# Designing a minibinder for an EthD domain-containing protein

The target is an EthD domain-containing protein from Actinomycetota.

Target sequence: MADRLMLVFTNPIQGQDEAFNDWYDTRHVVDVLNVPGVVAVQRYDLAPMTLPDGDAAPAELPPPAHRYLAVYELADDPDSVMNEFLSRAADGRLPLSETLDLTSISMTTWSARGERTTVT

Starting binder sequence: GIEAELAYLEEQIRQFPGPPFEEFIDKIREYLEKAKNSSGEEREKYRRQARRLLHLLRIFFRYYQARYRRQ

Predicted complex (target, then binder):
Amino acid sequence: MADRLMLVFTNPIQGQDEAFNDWYDTRHVVDVLNVPGVVAVQRYDLAPMTLPDGDAAPAELPPPAHRYLAVYELADDPDSVMNEFLSRAADGRLPLSETLDLTSISMTTWSARGERTTVT
Amino acid sequence: GIEAELAYLEEQIRQFPGPPFEEFIDKIREYLEKAKNSSGEEREKYRRQARRLLHLLRIFFRYYQARYRRQ
């Protein structure tokens, strides 16, 4: 895992999951990987949570707001990558499907805290 | 509408010296102008395109606000 990540949480327009994922997997991933400084992507579905018997529900936890996550590994300054992202979105090199709900996106960048820890 | 939302966002962007958003804003204006010169379904198509770009502009601006808030 690279030292810098961009996490993009998304939802499709209601009822459009199949078309959204088809576009994301076959078109969007390629377009984003073409952005200088983006070196890898892994997509994730929201995983269901199973609670133990007799356990109190995690009261106070808000429900998840997004069903999908894309984790992009960055090899360059996040602002440089985002500037190029903006340019490509503006000039049409990075078109976005109408199945993507643009009102429900969370996009953040992250830096590794310390060294990666693994099992022996 | 779209025009008022864009004007509000442009004012916020002007007060925040960050990366240039002019190309993105110009593209939104282009679609709004095409909508003014169109009617019916073609007009609604151009307005939908402008609204989608406006949402993208807001997402990018929020990202840069979080990075440059200390300015």
């Amino acid at each position: 895992m690279a030292d810098r990540l961009m996490l993009v949480f998304t939802n499709p327009i209601q009822g459009q999951d199949e078309a959204f994922n088809d576009w994301y997997d076959t078109r969007h991933v390629v377009d984003v990987l073409n952005v200088p400084g983006v070196v890898a992507v892994q997509r994730y579905d929201l995983a269901p949570m199973t609670l133990p018997d007799g356990d109190a529900a995690p009261a106070e936890l808000p429900p998840p707001a997004h069903r999908y996550l894309a984790v992009y590994e960055l090899a360059d300054d996040p602002d440089s990558v985002m500037n190029e992202f903006l340019s490509r979105a503006a000039d049409g090199r990075l078109p976005l499907s109408e199945t993507l709900d643009l009102t429900s996106i969370s996009m953040t960048t992250w830096s590794a805290r310390g060294e990666r820890t693994t099992v022996t | 509408g779209i025009e008022a939302e864009l004007a509000y966002l442009e004012e916020q962007i002007r007060q925040f010296p960050g990366p240039p958003f002019e190309e993105f804003i110009d593209k939104i204006r282009e679609y709004l102008e095409k909508a003014k010169n169109s009617s019916g379904e073609e007009r609604e198509k151009y307005r939908r395109q402008a609204r989608r770009l406006l949402h993208l502009l807001r997402i990018f601006f929020r990202y840069y606000q979080a990075r440059y808030r200390r300015q």

All structures and binding changes here are computational predictions, and none has been confirmed by measurement.

## The binder's loop and second helix, with nearby Phe60

Briefly, what does proline 19 to valine do to predicted binding?

It improves it greatly. In the binder's loop, Pro19 only grazes the target's Asn83. Valine also brushes the target's Leu86, and the binder's neighboring Pro20 now rests against Asn83. These contacts are light for so large a gain, so replacing a rigid proline may also let the loop settle better. This variant becomes the running best.

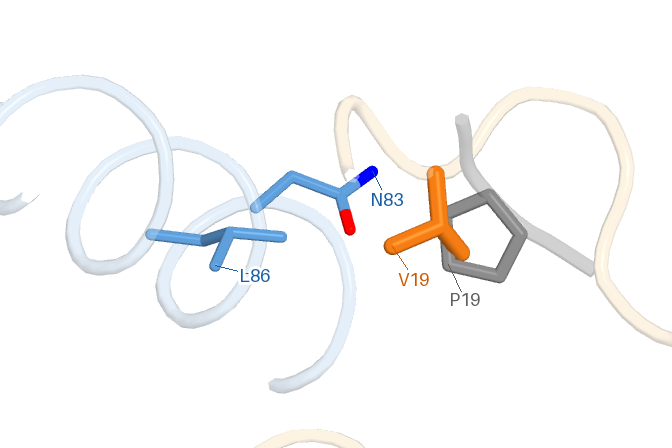
Proline 19 to valine beside Asn83 and Leu86, with the old side chain in gray, the new one in orange and target residues in blue. The close-ups each come from a single predicted structure, whose polar contacts are dashed; some don't hold up in repeat predictions, and the text doesn't count them.

Is the phenylalanine 60 to glycine variant predicted to be better, worse or tied?

Far worse. From the binder's third helix, Phe60 lies against the target's Met82, Phe85, Leu86 and Met107, whereas glycine only grazes Leu86. The binder's Phe21, Phe24 and Tyr63 lose contacts too. Removing the ring probably leaves this hydrophobic patch unfilled, and glycine may also weaken the helix.

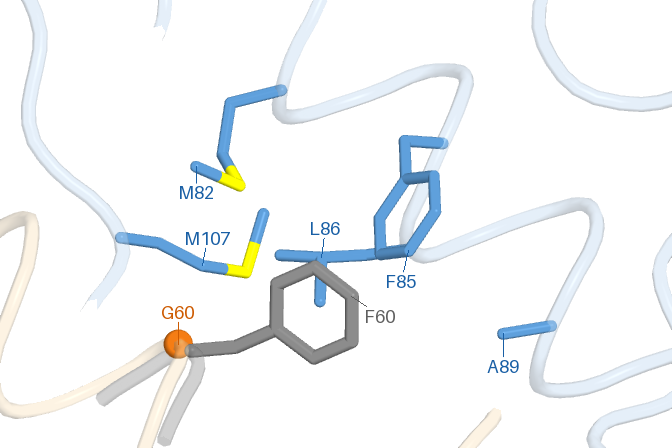
Phenylalanine 60 to glycine, with the target's Met82, Phe85, Leu86, Ala89 and Met107.

True or false: compared with the running best, lysine 27 to arginine changes predicted binding very little?

True. Lys27, in the binder's second helix, makes slight contact with the target's Ala90, and arginine hydrogen-bonds to that residue's backbone. A bond at the edge of the interface may be worth little more than the bonds to water it replaces. Lysine stays.

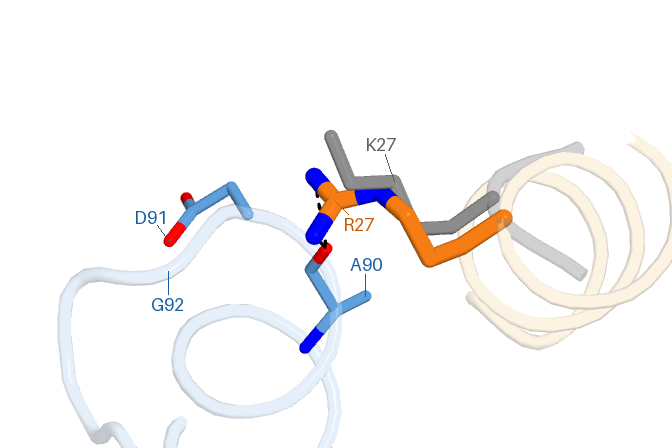
Lysine 27 to arginine, with the target's Ala90, Asp91 and Gly92.

What is the predicted effect of phenylalanine 24 to tryptophan?

Negative, and strongly so. Both rings sit against the target's Leu86, Ala89 and Ala90 from the binder's second helix, so the contacts do not explain the drop. The larger ring may fit awkwardly against the target helix or within the binder itself.

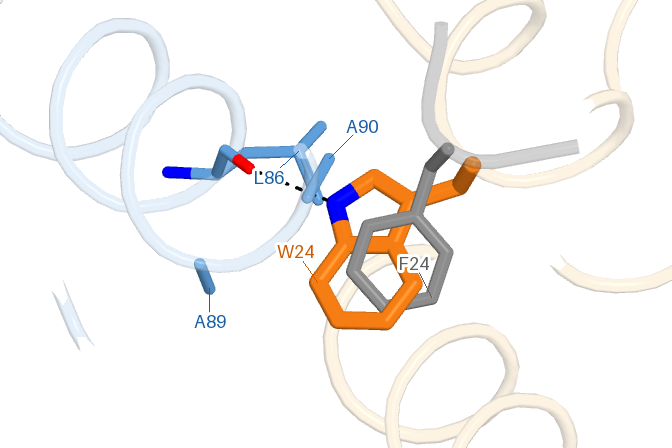
Phenylalanine 24 to tryptophan, with the target's Leu86, Ala89 and Ala90.

How does phenylalanine 21 to valine affect modelled binding?

It impairs it. Phe21, also in the second helix, leans on the target's Leu86, while valine has no lasting contact with the target. The binder's Pro20, Tyr63 and Tyr64 also lose interactions, suggesting that the ring both covers Leu86 and helps seat the rest of the interface.

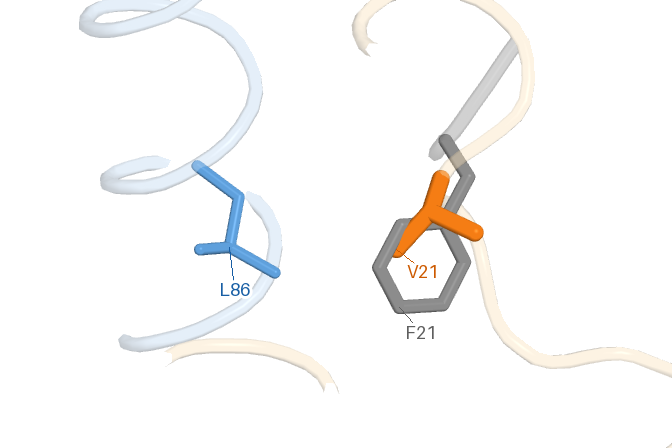
Phenylalanine 21 to valine, with the target's Leu86.

## The third helix and the loop

Better, worse or a tie: what is the prediction for arginine 67 to glutamine?

A tie. Near the end of the binder's third helix, Arg67 forms a salt bridge with the target's Asp79 and a hydrogen bond with its Thr109. Glutamine keeps only the hydrogen bond. The charge pair seems to add little, perhaps because water competes for it. Arginine stays.

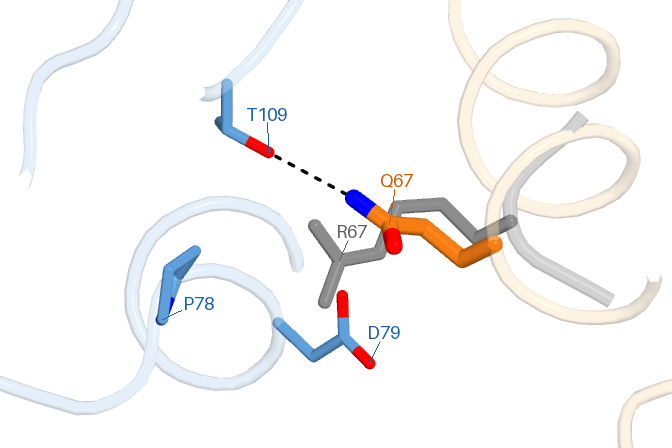
Arginine 67 to glutamine, with the target's Pro78, Asp79 and Thr109.

Is it true that isoleucine 59 to alanine leaves predicted binding nearly unchanged?

No, it improves. Ile59, in the third helix, presses against the target's Ile105, whereas alanine only brushes Ile105 and Met107. Meanwhile, the binder's Arg52 gains a salt bridge with the target's Glu98, and its Tyr63 meets the target's Thr108. The smaller side chain may let the whole helix seat better. This variant, which retains Val19, becomes the running best.

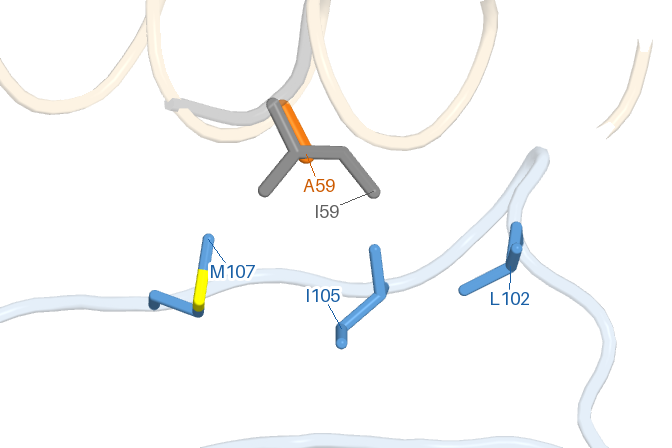
Isoleucine 59 to alanine, with the target's Leu102, Ile105 and Met107.

What effect is valine 19 to alanine expected to have on binding?

A negative one. Alanine loses valine's light contacts with the target's Asn83 and Leu86, and the binder's Tyr63 no longer lies against the target's Thr108. A lone methyl group is probably too short to bridge from the loop to the target helix.

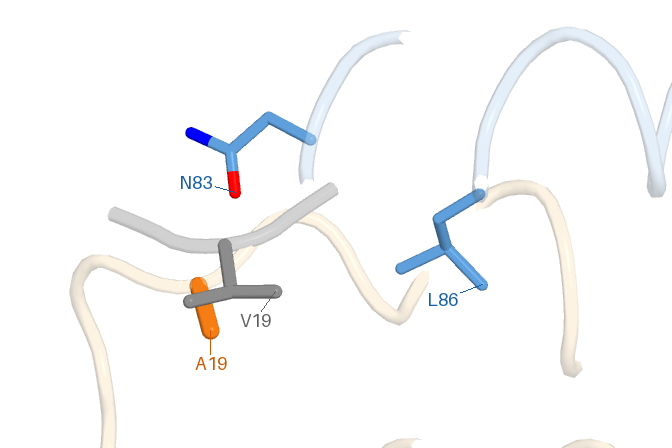
Valine 19 to alanine, with the target's Asn83 and Leu86.

Briefly, what happens to predicted binding with valine 19 to tryptophan?

It weakens. Despite its size, tryptophan makes no stable contact in place of valine's with the target's Asn83 and Leu86, and the binder's Pro20 loses its hold on Asn83. With both a smaller and a larger residue faring worse, this position appears to suit a compact, branched side chain.

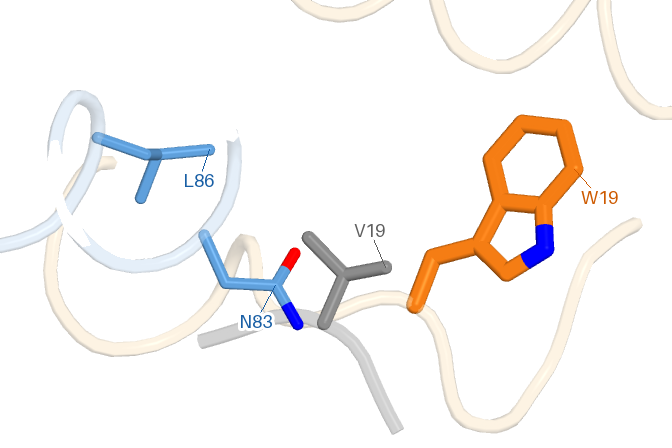
Valine 19 to tryptophan, with the target's Asn83 and Leu86.

## Phe60 and Tyr63

With Ala59 now in place, is phenylalanine 60 to glycine predicted to be better, worse or tied?

Far worse again. Glycine merely skims the target's Leu86 and Met107 and leaves Met82 and Phe85 altogether. The binder's Phe21, Phe24 and Leu56 also lose hydrophobic contacts. New hydrogen bonds from its Glu23 and Tyr64 apparently cannot make up for the missing ring.

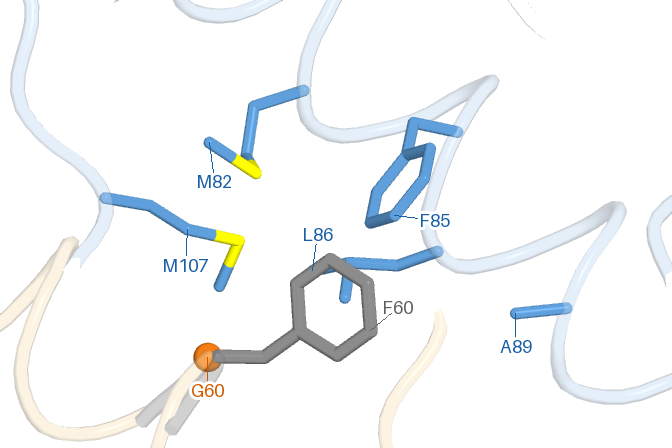
Phenylalanine 60 to glycine in the Ala59 design, with the target's Met82, Phe85, Leu86, Ala89 and Met107.

True or false: phenylalanine 60 to leucine makes little difference to modelled binding?

False, it deteriorates sharply. Leucine keeps the target's Met82, Leu86 and Met107 but misses Phe85, and the binder's Leu56 loses the target's Leu96. Hydrophobicity alone seems insufficient here, and the reach and flat shape of the ring probably matter.

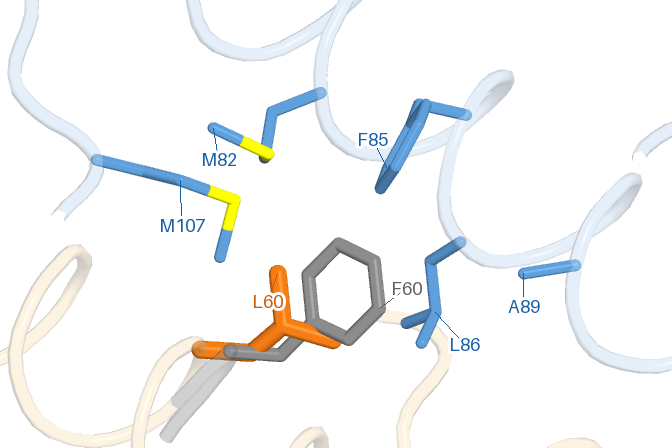
Phenylalanine 60 to leucine, with the target's Met82, Phe85, Leu86, Ala89 and Met107.

How is tyrosine 63 to glutamine predicted to affect binding?

Negatively. One helical turn beyond Phe60, the binder's Tyr63 hydrogen-bonds to the target's Asp79 and Thr109 while lying against Met82, Thr108 and Thr109. Glutamine still meets Met82 and Thr108 but makes neither hydrogen bond. This partly polar surface seems to suit a long, rigid ring tipped with a hydroxyl.

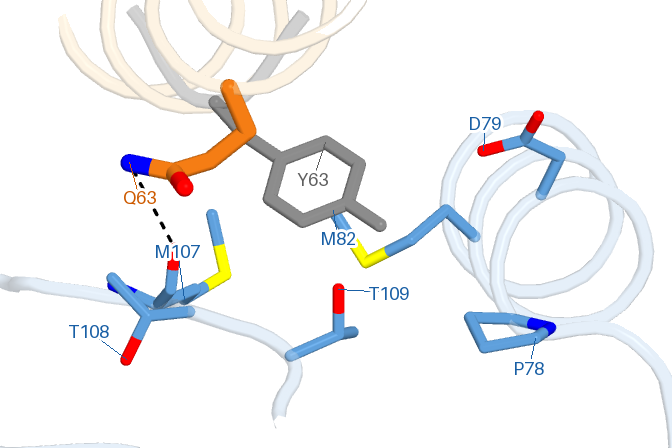
Tyrosine 63 to glutamine, with the target's Pro78, Asp79, Met82, Met107, Thr108 and Thr109.

Does tyrosine 63 to lysine come out better, worse or tied in the predictions?

Much worse. Lysine lies along the target's Ser106 and Thr108, giving up Met82 and the hydrogen bonds to Asp79 and Thr109. Contacts also shift elsewhere, with losses at the binder's Pro20, Glu23 and Phe24. Its positive charge does not pair with Asp79, and losing Met82 as well may explain why it fares worse than glutamine.

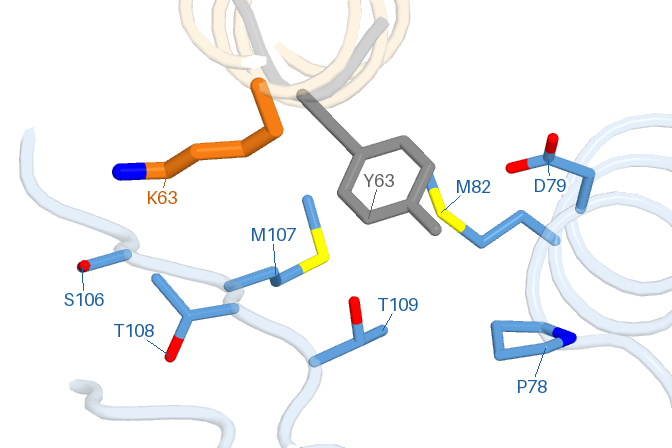
Tyrosine 63 to lysine, with the target's Pro78, Asp79, Met82, Ser106, Met107, Thr108 and Thr109.

## The polar rim and the hydrophobic patch

Is it true that glutamate 23 to glutamine hardly alters predicted binding?

Yes. Glu23, in the binder's second helix, rests on the target's Ala90 close to the like-charged Asp91. Glutamine keeps the Ala90 contact and removes the charge. The repulsion is probably mild, perhaps screened by water, and glutamate stays.

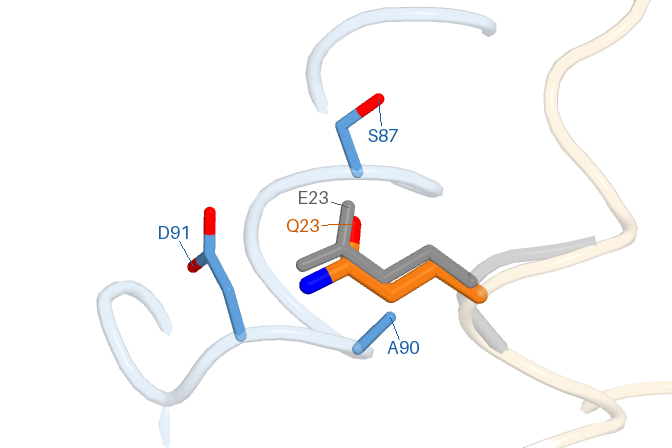
Glutamate 23 to glutamine, with the target's Ser87, Ala90 and Asp91.

What is the computed effect of arginine 52 to histidine on binding?

Negative. From the third helix, Arg52 reaches into a target loop, hydrogen-bonding to the backbone of Ser97 and Leu100, forming a salt bridge with Glu98 and lying against Glu98 and Leu102. Histidine keeps only Leu102. Shorter and mostly uncharged, it is probably unable to reproduce this network.

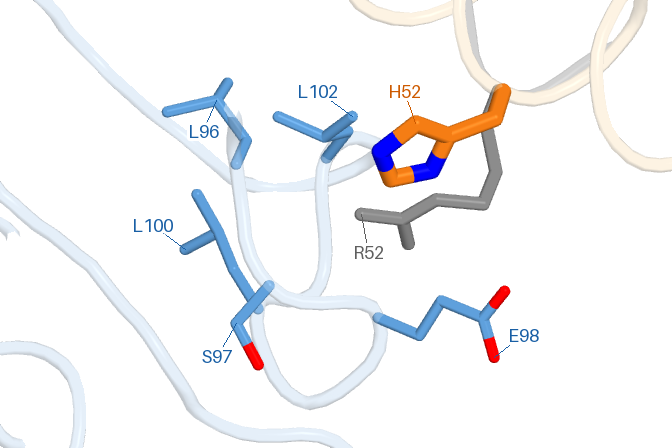
Arginine 52 to histidine, with the target's Leu96, Ser97, Glu98, Leu100 and Leu102.

Briefly, what does histidine 55 to leucine do to predicted binding?

It has no clear effect. Either side chain extends from the binder's third helix to lie against the target's Leu102 and Thr103. Covering that surface seems not to require histidine's polar ring, though the mutation brings no advantage and is not kept.

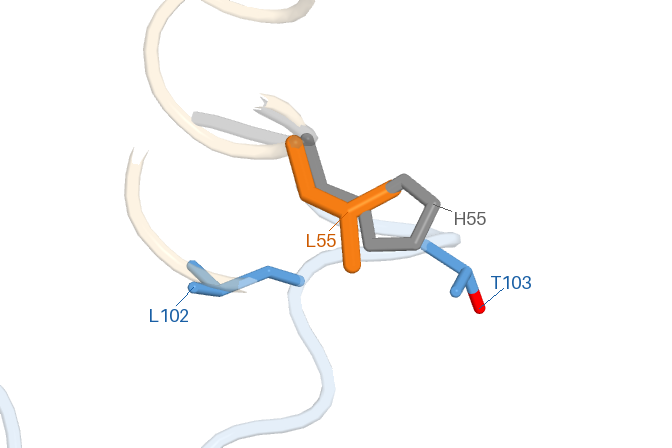
Histidine 55 to leucine, with the target's Leu102 and Thr103.

Is the arginine 67 to valine variant expected to bind better, worse or about the same?

About the same. Valine only brushes the target's Asp79, losing both the salt bridge to it and the hydrogen bond to Thr109. Together with the glutamine variant, this suggests that neither interaction contributes much. Arginine again stays.

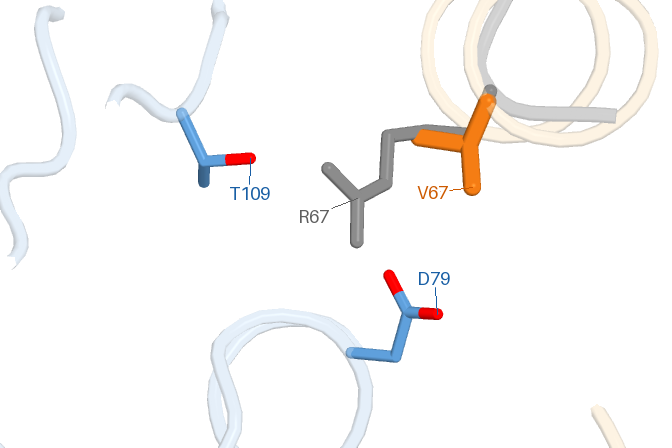
Arginine 67 to valine, with the target's Asp79 and Thr109.

True or false: tyrosine 64 to phenylalanine changes modelled binding very little?

True. Tyr64, in the third helix, lies on the target's Met82 and hydrogen-bonds to both the side chain and backbone of Asn83. Phenylalanine loses those bonds but keeps Met82 and also meets Asp79. The hydroxyl appears dispensable when the ring remains, and the running best is unchanged.

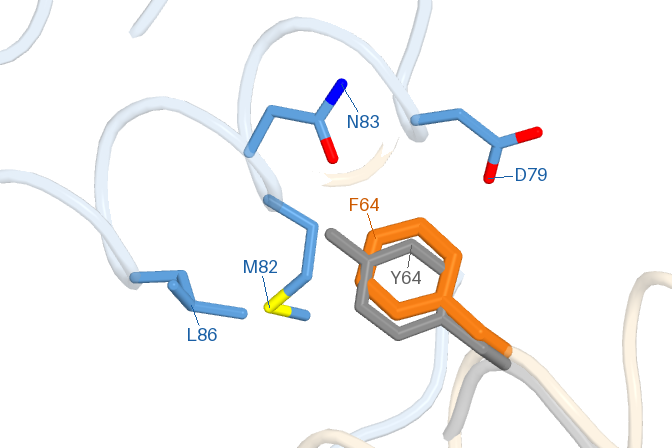
Tyrosine 64 to phenylalanine, with the target's Asp79, Met82, Asn83 and Leu86.

What is the predicted effect of phenylalanine 60 to valine?

Negative. Valine keeps the target's Met82 and Leu86 but loses Phe85 and Met107, while the binder's Glu23 and Tyr64 find new hydrogen bonds. As with glycine and leucine, an incompletely filled patch is the likely cause. The contacts do not clearly explain why valine suffers less than leucine.

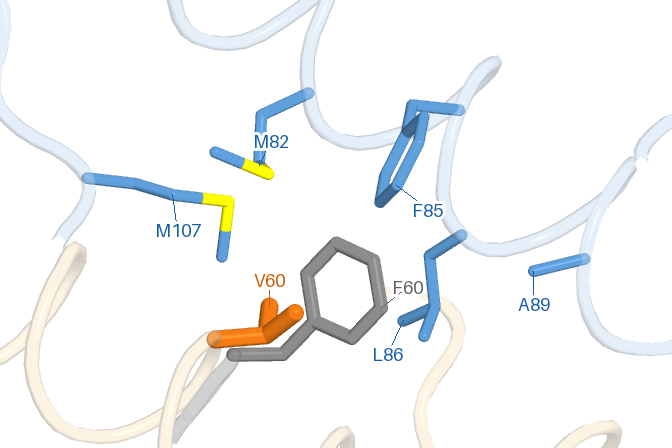
Phenylalanine 60 to valine, with the target's Met82, Phe85, Leu86, Ala89 and Met107.

## The whole interface

The best design overall carries proline 19 to valine and isoleucine 59 to alanine. It is predicted to bind far better than the starting design, with a confidently modelled interface.

Final binder sequence: GIEAELAYLEEQIRQFPGVPFEEFIDKIREYLEKAKNSSGEEREKYRRQARRLLHLLRAFFRYYQARYRRQ

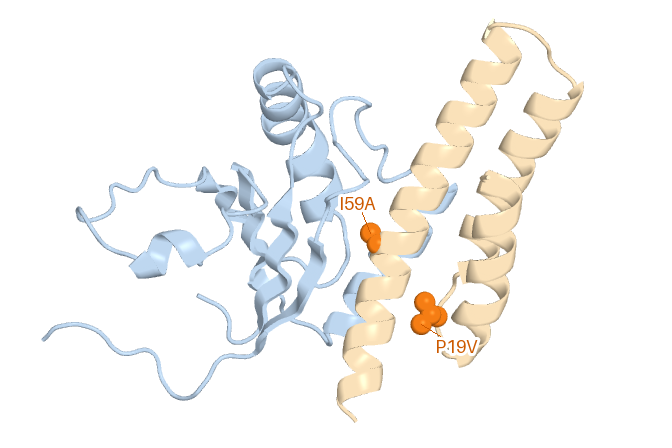
The final complex, with the target in pale blue, the binder in pale orange and the side chains that differ from the start as orange spheres.

The predictions favor a binder that covers the target's hydrophobic patch with well-fitted rings. The binder's Phe60 spans the target's Met82, Phe85, Leu86 and Met107, while its Phe21 and Phe24 gather around Leu86. On either side, the models favor tyrosine at binder position 63, bonding to the target's Asp79 and Thr109, and arginine at position 52, reaching the target loop around Glu98. They also prefer a compact valine at binder position 19 and a small alanine at 59.

The changes to avoid, by these predictions, are shrinking Phe21 or Phe60, enlarging Phe24, replacing Tyr63 with a flexible polar residue, shortening Arg52 and moving to a much smaller or larger residue at 19. Binder positions 23, 27, 55, 64 and 67 tolerate the substitutions tried, so shape and fit appear to count for more than adding a hydrogen bond or adjusting a charge at the rim.